# Editing a minibinder against a PPM-type phosphatase domain

A phenylalanine lies on a β-strand of the target, a PPM-type phosphatase domain-containing protein from Desulfobulbales, with leucines, a proline and several charged residues nearby. The starting design, a 63-residue minibinder, met this surface with two helices and two strands.

Target sequence: MGAFVVKTPSSNSGELDWGVATRAFPGEEKSGDKHFVARTSTGWLLAVADGLGHGPEAAAASRALVEVLEQHTGEAPVELIRLCHEALKNTRGSAAAVVTIDRERCLLSWAGVGNVEGVIRHAPPASLPTQYITMRGGIVGYRLPGLLSSFLPLQDGDTLALATDGIGGDFVRAVDLPYPPDRLARHILDHYAKPTDDALVLVARWRFPSQGVSPP

Starting binder: SKIIRLYGGVEISLEDLAEIIKKDFKDEFKDLTDEEREELKENFSENLGLSEEQIEELMEALR

A model of the two together, with the target as the first chain:
Amino acid sequence: MGAFVVKTPSSNSGELDWGVATRAFPGEEKSGDKHFVARTSTGWLLAVADGLGHGPEAAAASRALVEVLEQHTGEAPVELIRLCHEALKNTRGSAAAVVTIDRERCLLSWAGVGNVEGVIRHAPPASLPTQYITMRGGIVGYRLPGLLSSFLPLQDGDTLALATDGIGGDFVRAVDLPYPPDRLARHILDHYAKPTDDALVLVARWRFPSQGVSPP
Amino acid sequence: SKIIRLYGGVEISLEDLAEIIKKDFKDEFKDLTDEEREELKENFSENLGLSEEQIEELMEALR
């Protein structure tokens, strides 16, 4: 069993705390599911990739996708997906969801292709309903649909969850649980992962900077 | 610089909002279909909380 939790503590700014839980297809050493999280000059980039199939070829596809993201962290979600599309043309291809956060404006942008699911739950007393990523049919590396980003403001305490299709859709019910992101990701994996697929969930929580020193 | 108040109290100038959105489209905003333009307007209304007047101003700034 290749289930494990990946955590990077938010030791610096405290704006984004996040965690990942993932499990490879039973019998495989490598998962076709990958995550990516990076600080950028204007904020954050988060992504989840679901390489088609399972095993080494799926892992190679999702790895190649993450490598493109590593080289292009300043680009917007639709442009990142287009760059990944060109890079993945000789792979099995991948589904992907890509999210950017503009830190100064507290504004999130996202786009997705294939069967990755994304949700944002607002903490009380926020007035916005739960938001979902609009996914378009297609395969990064083979056939892209017409792509549009969604845009939405982030509020203090917002929780973002991105899940590959190895996580059952009812996971959305768990996103409100009062766990830190790494524990919430583990809980979702433990309770909602399908036994017949690679599974990955990335959970991130946005907090307004406690050290929010305004520039003079 | 006209300030727009989004859902949840986030404030942003029209120019800054247009710049953020333009990054996603680069030179392709002019090539959006009518259906894609309506989807974008729905996103602006539902997710950002913009009025129809504000949406019209934003769409013009994106040209």

All structures and outcomes here are computational predictions, and none was measured.

At the start, binder residues Ile21, Asp24 and Leu48 gathered around that phenylalanine, the target's Phe151. Each step edited the template, meaning the best design so far, and was ranked against it.

## Step 1: Asparagine in place of Gly8

Asparagine in place of Gly8, in a binder loop, left the ranking about level. Glycine had only grazed the target's Gln155. Asparagine lay against target residues Pro153, Leu154 and Gln155 and hydrogen-bonded to the backbone of Cys106 and Leu154. The added contacts brought no clear benefit, and the template kept glycine.

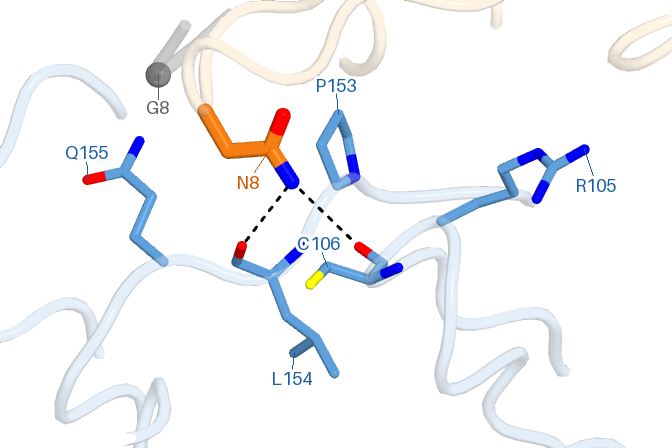
Asparagine (orange) in place of Gly8 (gray), with target residues in blue, including Cys106, Pro153, Leu154 and Gln155. The close-ups each come from a single predicted structure, whose polar contacts are dashed; only those that persist from model to model count as bonds in the text.

## Step 2: Tyrosine in place of Phe25

With tyrosine in place of Phe25, on the binder's first helix, the design ranked about the same. Both rings rested on the target's Leu148, and tyrosine added a hydrogen bond to the backbone of target Ser149. Such a bond may merely repay the cost of displacing water. Phenylalanine stayed.

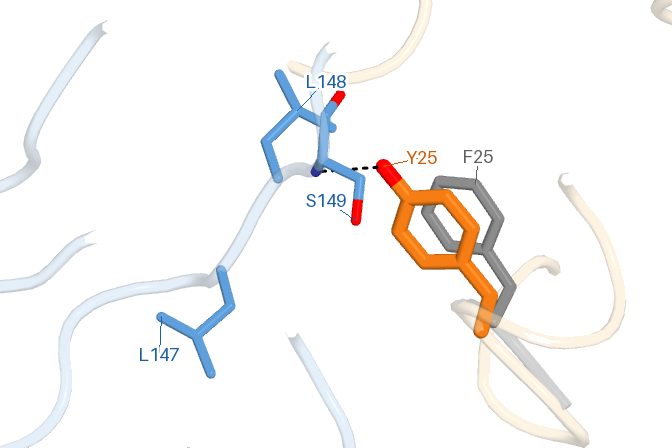
Tyrosine in place of Phe25, beside target Leu147, Leu148 and Ser149.

## Step 3: Tyrosine in place of Leu48

Tyrosine in place of Leu48, on the second helix, ranked lower. Leucine had nestled against the target's Phe151 and Leu152. The variant could not be placed reliably, so it is only a guess that the larger, polar-tipped ring fitted this hydrophobic spot poorly. The edit was dropped.

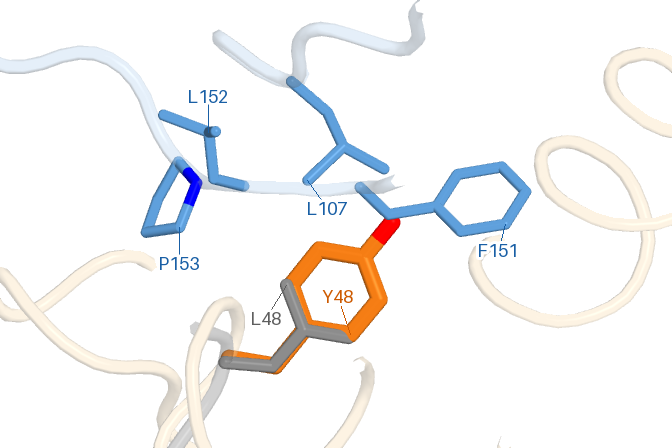
Tyrosine in place of Leu48, laid onto the template's pose, with target Leu107, Phe151, Leu152 and Pro153.

## Step 4: Serine in place of Asp16

Serine in place of Asp16, on the first helix, ranked higher and entered the template. Aspartate had formed a salt bridge with the target's Arg105, whereas serine simply sat against it. Exposed salt bridges often contribute little because water solvates both charges well, and a small neutral residue may have suited this spot better.

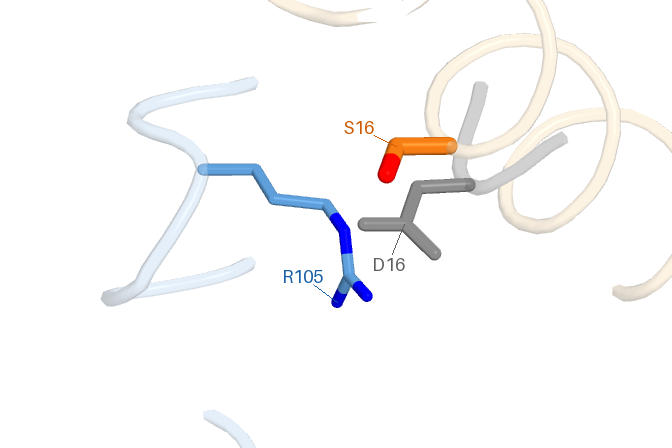
Serine in place of Asp16, next to target Arg105.

## Step 5: Valine in place of Asp24

The design ranked lower with valine in place of Asp24, also on the first helix. Aspartate had touched the target's Ala76, Ser149 and Phe151 and hydrogen-bonded to its Ser109 and Ser149. The variant's pose was uncertain, but valine's side chain cannot form hydrogen bonds, which plausibly explains the decline. Aspartate was retained.

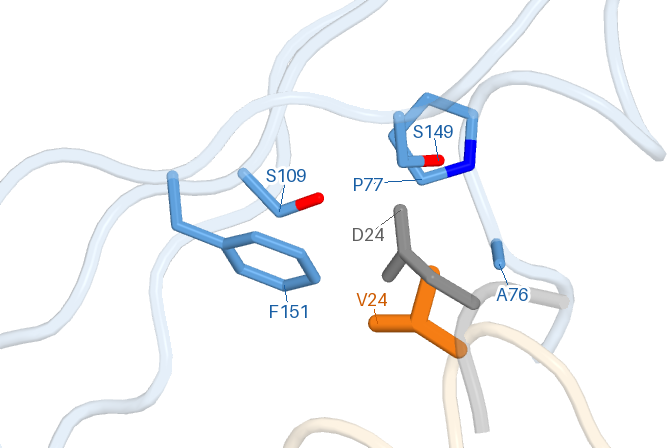
Valine in place of Asp24, with target Ala76, Ser109, Ser149 and Phe151.

## Step 6: Phenylalanine in place of Leu6

Phenylalanine in place of Leu6, on the first strand, ranked lower and was discarded. The ring kept leucine's contact with the target's Pro153 and reached its Leu107, while the binder's Val10 lost touch with Pro153. The extra bulk may have disturbed how the strands sat.

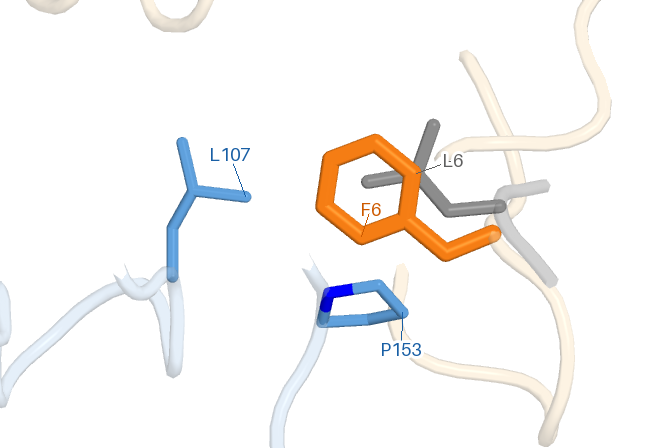
Phenylalanine in place of Leu6, with target Leu107 and Pro153.

## Step 7: Tryptophan in place of Val10

On the second strand, tryptophan in place of Val10 lowered the ranking. Valine had leaned on the target's Pro153, whereas tryptophan met its Cys106 and Phe208 instead. The indole was perhaps too large for valine's niche, and the template remained unchanged.

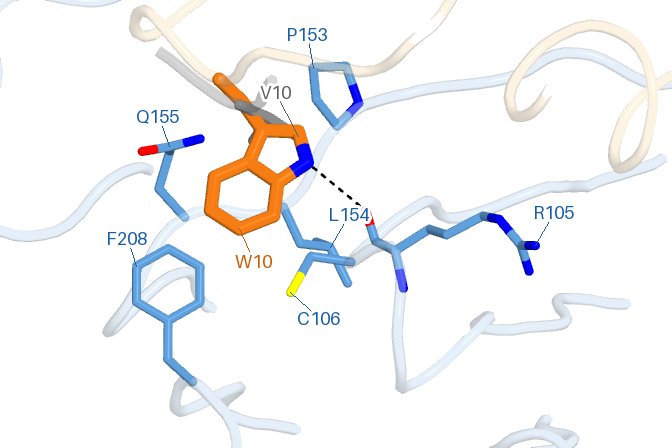
Tryptophan in place of Val10, with target residues including Cys106, Pro153 and Phe208.

## Step 8: Leucine in place of Phe44

Leucine in place of Phe44, on the second helix, ranked higher and was carried forward. The old ring had touched the target's Phe151, while leucine made no lasting target contact. Elsewhere, binder Ile20 reached Phe151 and binder Asn47 hydrogen-bonded to target Gln131. Other contacts vanished, including binder Leu6's with target Pro153 and binder Asp24's bond to target Ser109. The smaller residue may have let the helices resettle, though these mixed changes do not establish why.

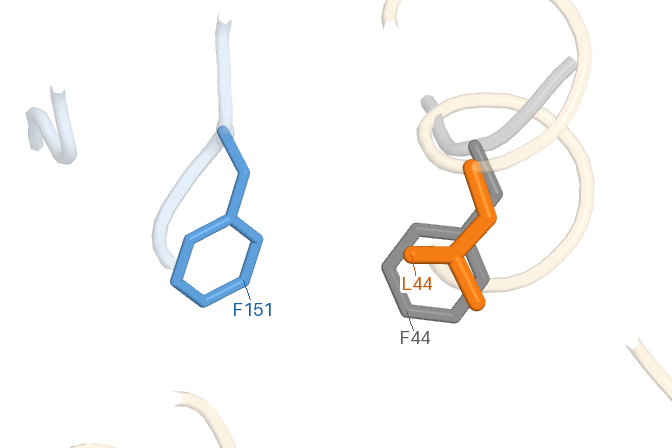
Leucine in place of Phe44, with target Phe151.

## Step 9: Phenylalanine in place of Ile20

With phenylalanine in place of Ile20, on the first helix, the design ranked far higher and became the template. Isoleucine had contacted the target's Arg105, Leu107 and Phe151. The ring kept these and extended to its Asp102 and Leu108. Binder Asp24 regained its bond to target Ser109, and the backbone of binder Ser16 bonded to Arg105. A broad, flat ring probably filled this patch more completely, as aromatic rings pack well against both hydrocarbon groups and arginine.

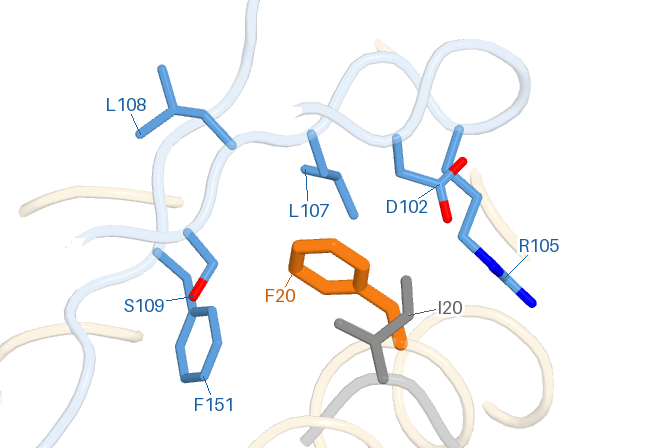
Phenylalanine in place of Ile20, among target Asp102, Arg105, Leu107, Leu108 and Phe151.

## Step 10: Histidine in place of Ser16

Histidine in place of Ser16 ranked lower, so serine stayed. The backbone hydrogen bond to the target's Arg105 survived, but the bond from serine's side chain was lost. Together with the aspartate result, this suggested a preference for a small, uncharged residue.

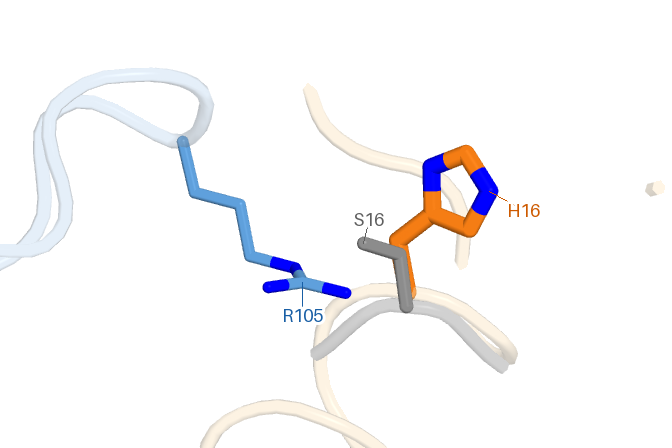
Histidine in place of Ser16, next to target Arg105.

## Step 11: Leucine in place of Phe20

Leucine in place of Phe20 ranked far lower and was rejected. It still touched the target's Asp102 and Arg105 but no longer reached Leu107, Leu108 or Phe151, and binder Ser16 lost its backbone bond to Arg105. Hydrophobicity without the ring's reach was apparently insufficient.

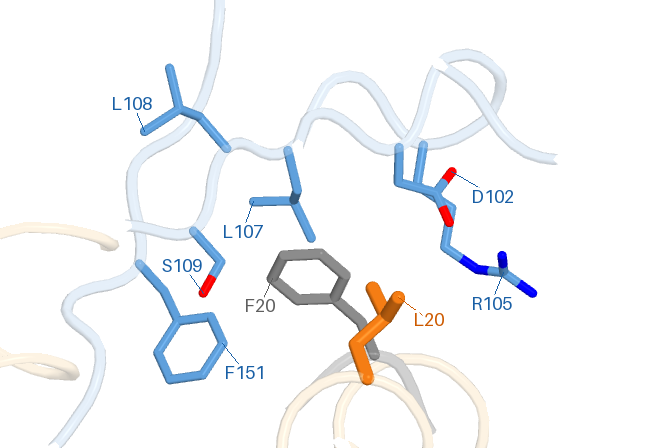
Leucine in place of Phe20, with target Asp102, Arg105, Leu107, Leu108 and Phe151.

## Step 12: Aspartate in place of Leu40

Aspartate in place of Leu40, on the second helix, sent the design far lower. Leucine had rested on the target's Phe151, while aspartate met its Leu148 and formed a salt bridge with its Arg136. Binder Asn43 also lost its contact with target Ser150 and its bond to the Phe151 backbone. The salt bridge probably could not compensate for putting a charge in a hydrophobic cluster. Leucine remained.

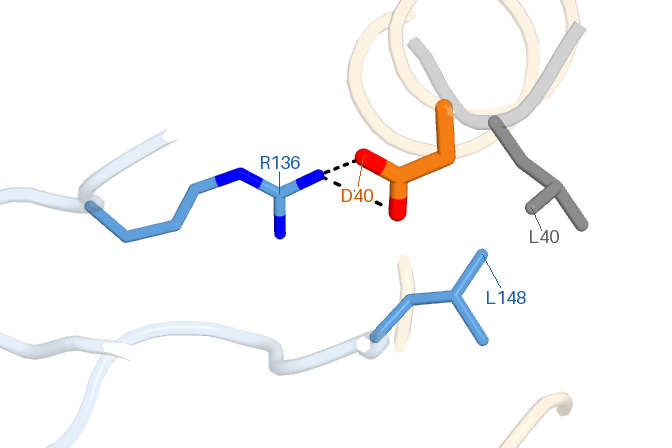
Aspartate in place of Leu40, with the old binder laid onto the new pose beside target Arg136 and Leu148.

## Step 13: Glutamine in place of Gly8

Glutamine in place of Gly8 ranked level with the template and was not adopted. Where glycine had skimmed the target's Gln155, glutamine touched its His122 and Pro153 and hydrogen-bonded with Ser127, Leu128 and Gln155. As with asparagine, more contacts did not help, perhaps because ordering an exposed polar side chain has a cost.

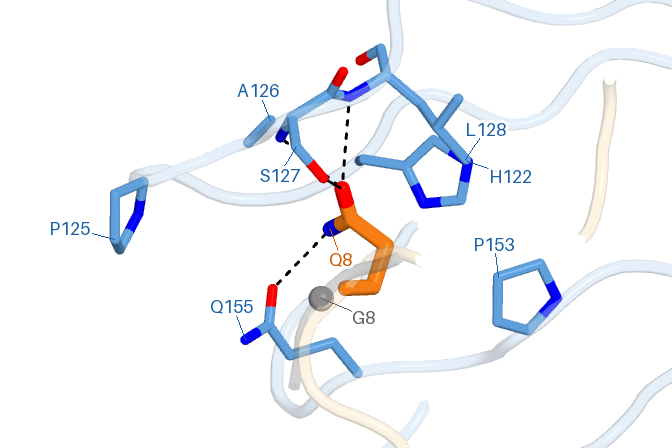
Glutamine in place of Gly8, with target residues including His122, Ser127, Leu128, Pro153 and Gln155.

## Step 14: Asparagine in place of Phe20

The design ranked far lower with asparagine in place of Phe20. The amide hydrogen-bonded to the target's Asp102 and touched its Arg105 and Leu107, but gave up Leu108 and Phe151. A polar bond seemed a poor substitute for broad aromatic packing, and the ring was kept.

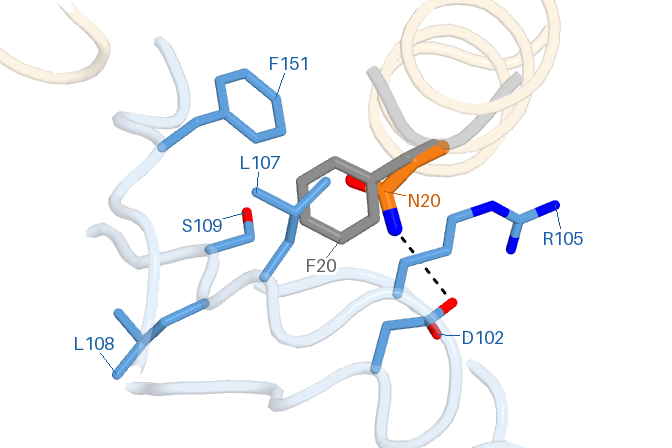
Asparagine in place of Phe20, with target Asp102, Arg105, Leu107, Leu108 and Phe151.

## Step 15: Glutamate in place of Leu6

Glutamate in place of Leu6 ranked lower and was set aside. Leucine by now only brushed the target's Leu107. Glutamate found no steady partner, and binder Tyr7 lost contact with target Leu128. Since phenylalanine also ranked lower, a medium-sized hydrophobic residue may help position this strand.

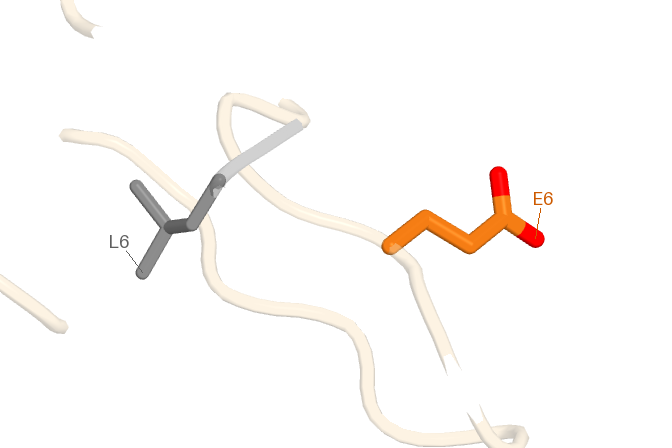
Glutamate in place of Leu6, with the old binder laid onto the new pose and no target residue near enough to draw.

## The final design

The best design carried serine in place of Asp16, phenylalanine in place of Ile20 and leucine in place of Phe44. It ranked far higher than the start, and its interface was predicted with confidence.

Final binder: SKIIRLYGGVEISLESLAEFIKKDFKDEFKDLTDEEREELKENLSENLGLSEEQIEELMEALR

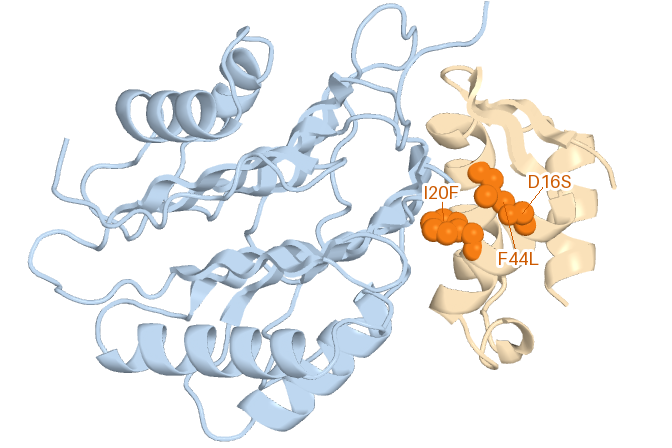
The final complex, with the target pale blue, the binder pale orange and the changed side chains as orange spheres.

## What this target wants from a binder

The predictions favored hydrophobic packing around the target's Phe151. Above all, they preferred phenylalanine at binder position 20, spanning from target Arg105 to Phe151, supported by leucines at binder positions 40 and 48. Binder Ile21 and Phe25 completed the cluster, while Asn43 and Asn47, neither of them edited, bonded to the Phe151 backbone.

Elsewhere on the binder, they favored a small neutral serine at 16, aspartate at 24 to engage the target's serines, and leucine over phenylalanine at 44. They disfavored a smaller residue at 20, a negative charge at 6 or 40, and bulky aromatics at 6, 10 or 48. Extra hydrogen bonds at 8 or 25 brought no clear gain in predicted binding.